A tryptophan on one strand is the most distinctive residue of this site on a DUF7053 domain-containing protein from Hypocreomycetidae. Around it lie largely hydrophobic strands, loops and a helical stretch. The binder is a nanobody, numbered sequentially along its chain. All structures and binding effects described here are computed, and none has been measured.

Target sequence: MSMFNTTAELQHKTPIPAGIPPSRGIELLRNHEFFIQCDPHMIKYELTATSSPEPTIPEERQQVATAPPKCYHVTDKVHALPAGLWDSDIKSTYEFIDIEKGVFVRIRSPMSTTMETIWQIQEAEDGSYELVEDIVIKCSRLLVGVVKNTCEAGWQGIHEKMVAKLQEA

Starting nanobody: QVQLQESGGGLVQAGGSLRLSCVASGRILDLYIDVWFRQAPGKERKFVAAINDDRTKLAESVKGRFTISRDNAKNTVHLQMNSLKPEDTAVYYCHSVLLFGGVHYWGKGTQVTVSS

Initially, the binder's I33, A50, N52, R55 and K57 surround that tryptophan, W86, while its L29, L31, L98 and F100 meet the target's M111. Each mutant is built from and compared with the reference, the best design so far. Changed positions always belong to the binder.

## Mutant 1

Introduced into the reference, L to N at position 29, A to F at 50 and L to W at 98 produce a large predicted loss in binding. Both leucines had contacted the target's M111, and the alanine its W86. The mutant cannot be placed reliably, so crowding by the new rings is only a conjecture.

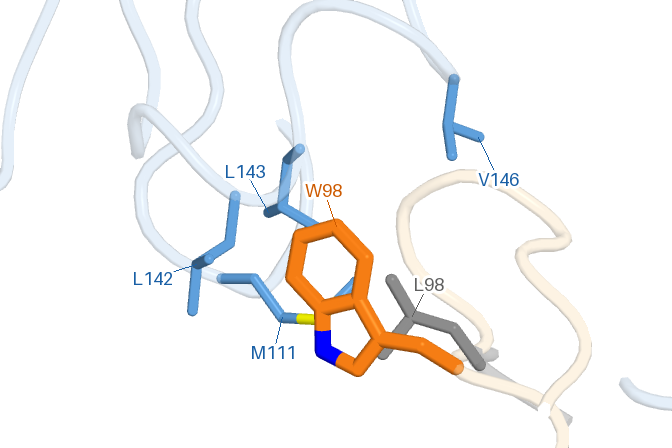
L to W at 98, overlaid on the earlier pose near target M111, L142, L143 and V146, with the old side chain gray, the new orange and the target blue. Here and below, any dashes link polar atoms that lie close in one sampled model; a bond that most other predictions lack is treated as absent in the text.

## Mutant 2

The expected effect on affinity of V to E at position 35 with L to P at 98 is strongly detrimental. No dependable pose emerges. A charge beside the target's L81 could be costly, as could a backbone-restricting proline where leucine met its M111.

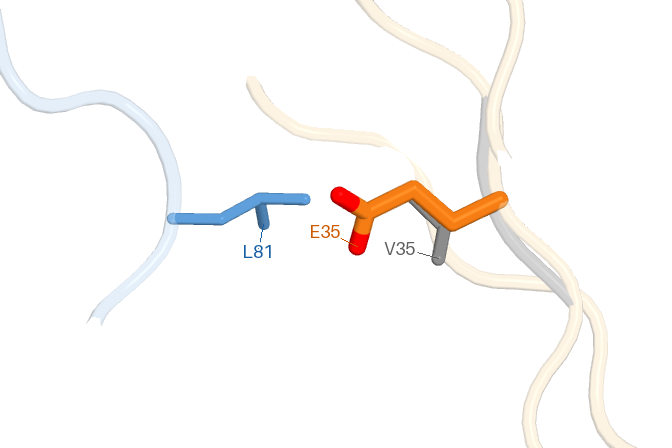
V to E at 35, overlaid on the earlier pose beside target L81.

## Mutant 3

After I to M at position 28 and V to A at 35, predicted binding is essentially unchanged. Methionine keeps the contact with the target's L142. Alanine loses the target's L81, but framework F37 now reaches it, perhaps compensating. The reference stays.

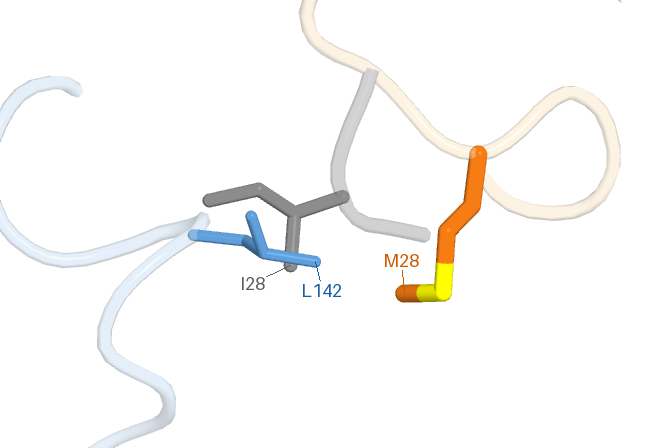
I to M at 28 beside target L142, with the old binder overlaid on the new pose.

## Mutant 4

The model suggests that I to W at position 33, L to Y at 98 and G to F at 102 greatly hinder recognition. Positions 33 and 98 had met the target's W86 and M111, while 102 had no lasting contact. The added rings may not fit, although the pose is too uncertain to tell.

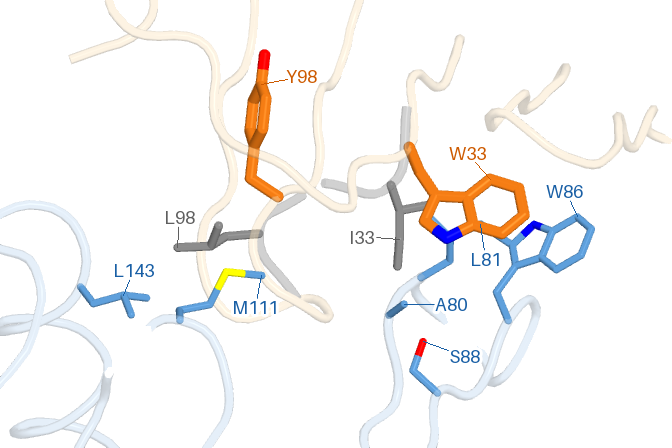
I to W at 33 and L to Y at 98, near target L81, W86, M111 and L143.

## Mutant 5

Together, N to Y at position 52 and R to G at 55 produce a predicted loss in binding. Both original residues lay against the target's W86, and the arginine hydrogen-bonded to its D87 backbone. Glycine has no side chain to do likewise, a plausible cost, though the mutant's placement is unresolved.

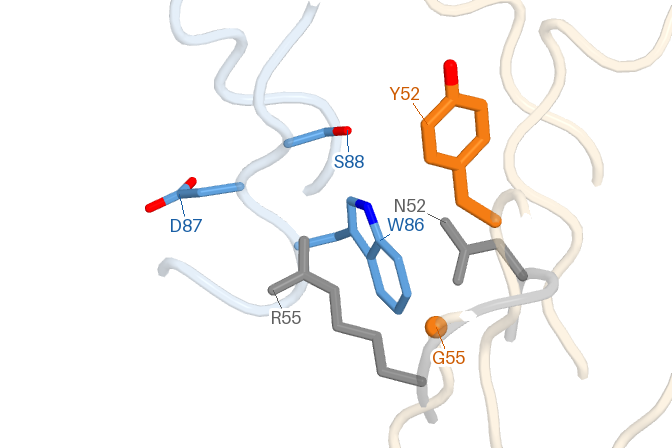
R to G at 55 and N to Y at 52, near target W86, D87 and S88.

## Mutant 6

For K to F at position 57 with V to E at 103, the expected effect on affinity is severely detrimental. Lysine had hydrogen-bonded to the backbone of the target's G84 and L85, which a phenyl ring cannot do. Glutamate brings charge where valine grazed the target's V146. Without a trustworthy pose, both explanations remain tentative.

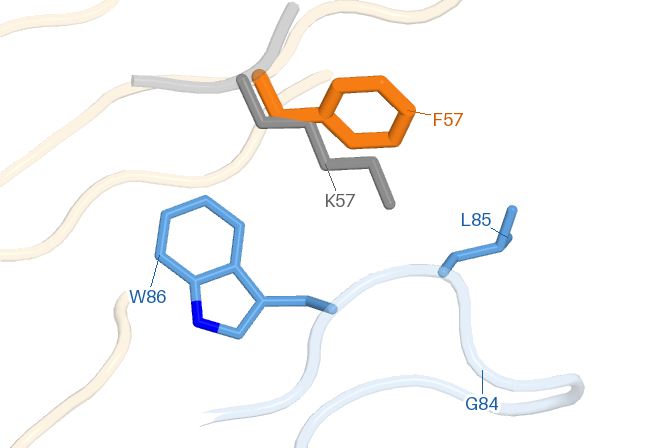
K to F at 57, near target G84, L85 and W86.

## Mutant 7

Following L to G at position 31 and F to L at 100, predicted binding is much improved. Position 31 nearly lets go of the target's M111, and position 100 moves from M111 to T113. The binder's I28 gains the target's M111 and L143, and its L99 gains V78. Smaller side chains may let neighbouring residues settle closer. This mutant becomes the reference.

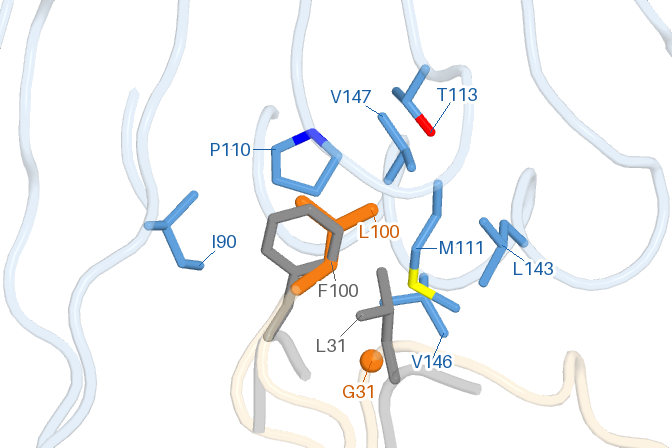
F to L at 100 and L to G at 31, near target P110, M111, T113 and L143.

## Mutant 8

The model suggests that D to S at position 30, I to L at 33 and G to L at 101 enhance recognition. Serine, like aspartate, only brushes the target's M111. L33 adds the target's L81 to its W86 contact, and L101 rests on helical V146, V147 and T150, which glycine scarcely reached. This added hydrophobic burial probably outweighs contacts lost by the binder's I28, K57 and L99. All three changes carry forward.

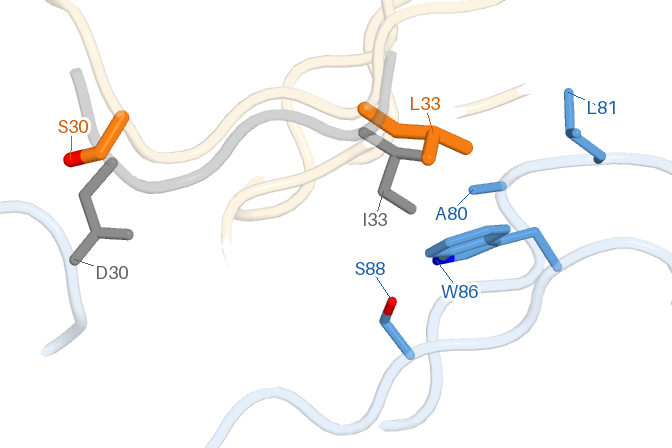
I to L at 33 and D to S at 30, with target A80, L81, W86 and S88.

## Mutant 9

Placed in the reference, R to G at position 27 and L to Y at 99 produce a large predicted loss in binding. Position 27 remains marginal to the target's L142. Tyrosine engages the target's W86, S88 and I90 more than leucine did, even hydrogen-bonding to W86. However, the binder's I28 loses M111 and its L100 loses P110, so local gains may disturb the wider fit.

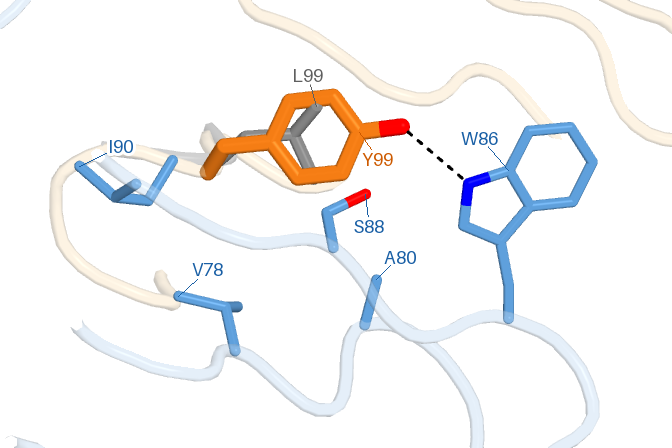
L to Y at 99, near target V78, W86, S88 and I90.

## Mutant 10

The expected effect on affinity of I to T at position 28, Y to K at 32 and L to I at 100 is strongly detrimental, with no reliable pose. I28 had covered the target's M111 and L142, and L100 its P110, M111 and T113. Added polarity at 28 and 32, or altered branching at 100, may suit this largely nonpolar patch poorly.

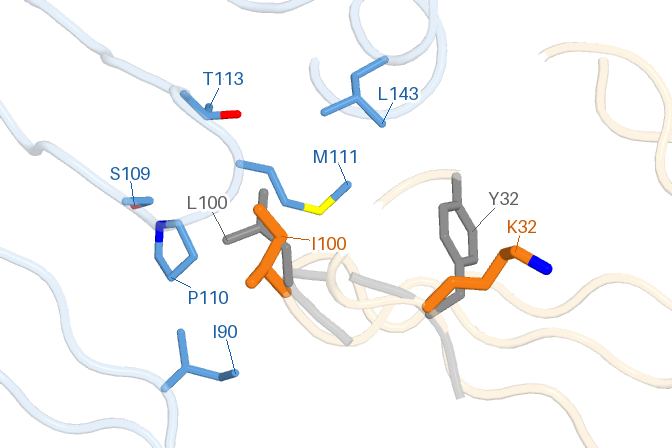
L to I at 100 and Y to K at 32, near target P110, M111, T113 and L143.

## Mutant 11

With L to F at position 98 and V to I at 103, predicted binding is sharply reduced. Phenylalanine keeps the target's M111 and L143 but loses V146, which position 103 still touches. The binder's L29 gains M111 and L143, while its I28 loses M111 and its L100 loses T113. These exchanges do not readily explain so large a drop.

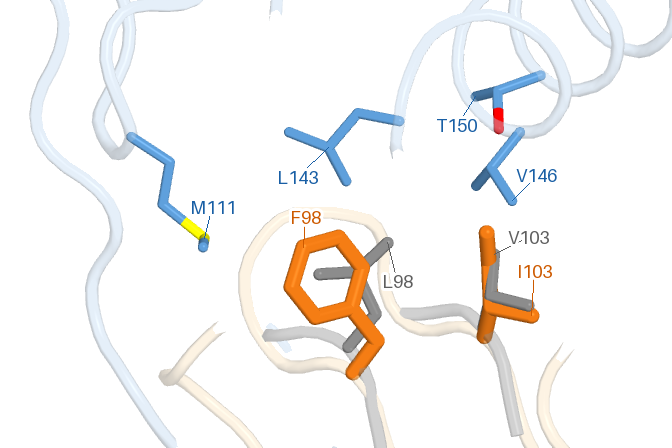
L to F at 98 and V to I at 103, near target M111, L143, V146 and T150.

## Mutant 12

The model suggests that N to Q at position 52 and G to L at 102 enhance recognition. Glutamine stays against the target's W86 and adds hydrogen bonds to W86 and S88, presumably through its longer reach. L102 meets the target's A80, where glycine only grazed V78. The binder's Y32 also gains M111, though its L100 loses P110. Either change may be responsible, and both enter the reference.

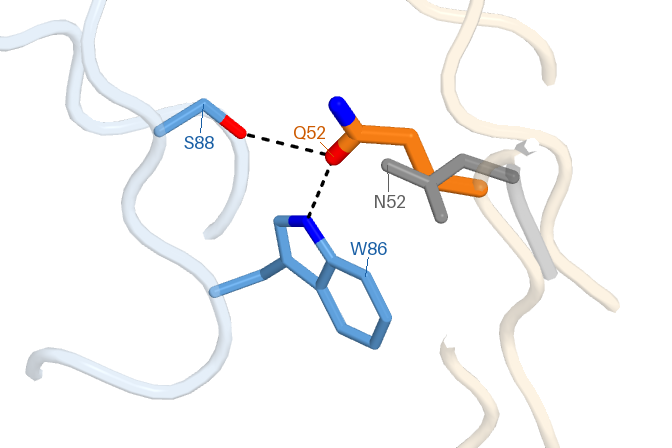
N to Q at 52, beside target W86 and S88.

## Mutant 13

Introducing L to A at position 99 and H to Y at 104 produces a large predicted loss in binding. Alanine only skims the target's S88, where leucine sat firmly, and position 104 remains peripheral. Despite gains by the binder's L100 and L102, its Q52 loses both hydrogen bonds and its L98 loses the target's L143. Leucine at 99 may help position its neighbours.

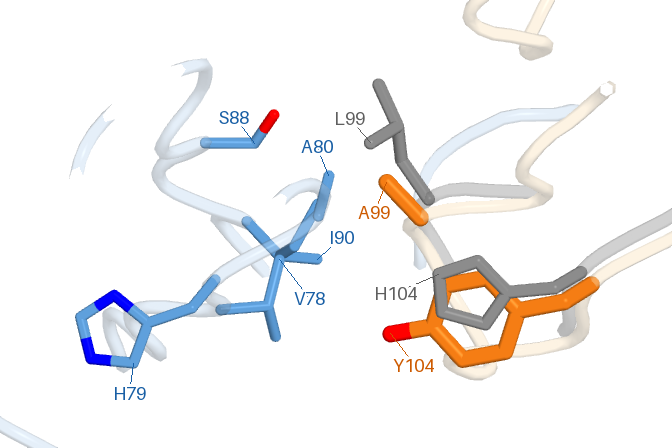
L to A at 99 and H to Y at 104, near target V78, H79, A80, S88 and I90.

## Mutant 14

For Y to N at position 32, L to M at 98 and L to Y at 99, the expected effect on affinity is severely detrimental. The pose shifts, and positions 32 and 98 leave the target's M111. Position 99 moves from the target's S88 to L143 and V146, which L98 had held. New contacts by the binder's R27 and L29 apparently cannot compensate.

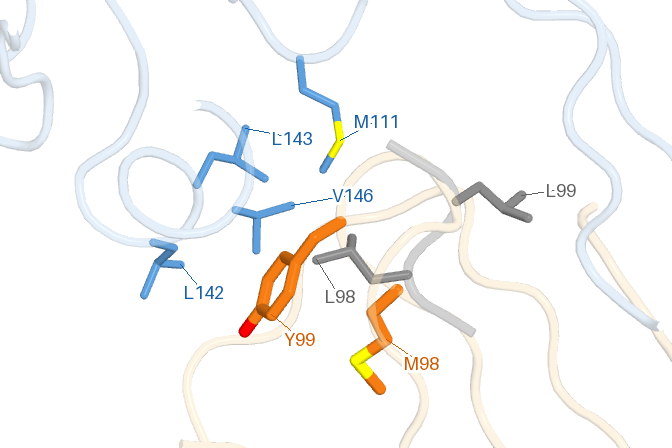
L to Y at 99 and L to M at 98, near target M111, L143 and V146, with the old binder overlaid on the new pose.

## Mutant 15

After Y to K at position 32 and Y to I at 105, predicted binding is greatly reduced. Position 32 loses the target's M111, and 105 its faint touch on V146. The binder's I28, F37 and L98 also shed contacts, although its L99 and L100 gain some. A charged lysine is probably a poor substitute for a ring beside methionine.

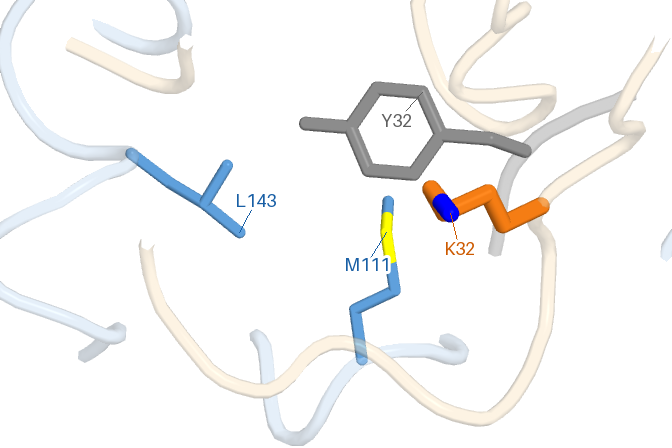
Y to K at 32, near target M111 and L143.

## What the target favors

The best design is mutant 12, which also carries the changes of mutants 7 and 8. Its modelled interface is confident, and its predicted binding far exceeds that of the starting nanobody.

Final sequence: QVQLQESGGGLVQAGGSLRLSCVASGRILSGYLDVWFRQAPGKERKFVAAIQDDRTKLAESVKGRFTISRDNAKNTVHLQMNSLKPEDTAVYYCHSVLLLLLVHYWGKGTQVTVSS

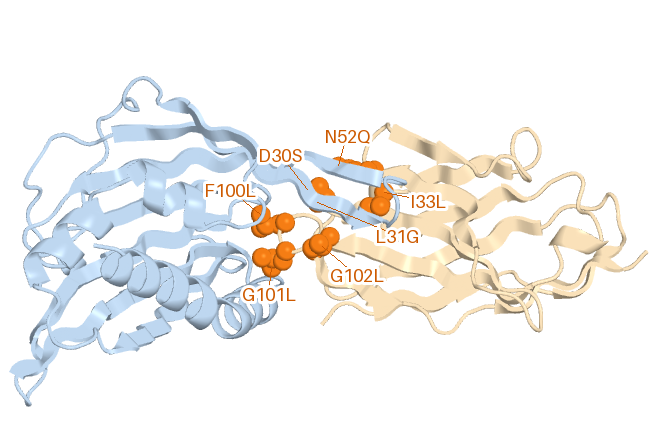
The final complex, with the target pale blue, the binder pale orange and side chains that differ from the start as orange spheres.

The predictions favor enclosing the target's W86 with the binder's L33, a small A50, and Q52, R55 and K57, whose long polar side chains can also hydrogen-bond nearby. The binder's V35, F37 and F47 give the target's L81 nonpolar cover, while I28, Y32 and L98 cover its M111. In CDR3, leucines are favored from 98 to 102, reaching the target's strands at A80, S88 and T113 and its helix from L143 to T150. Glycine suffices at 31.

The predictions argue against replacing L98 or L99, adding aromatic bulk near the target's W86, placing charge at 32, 35 or 103, and removing the hydrogen-bond donors at 55 and 57. Because every mutant combines changes, these preferences are inferred from combinations rather than established for single positions.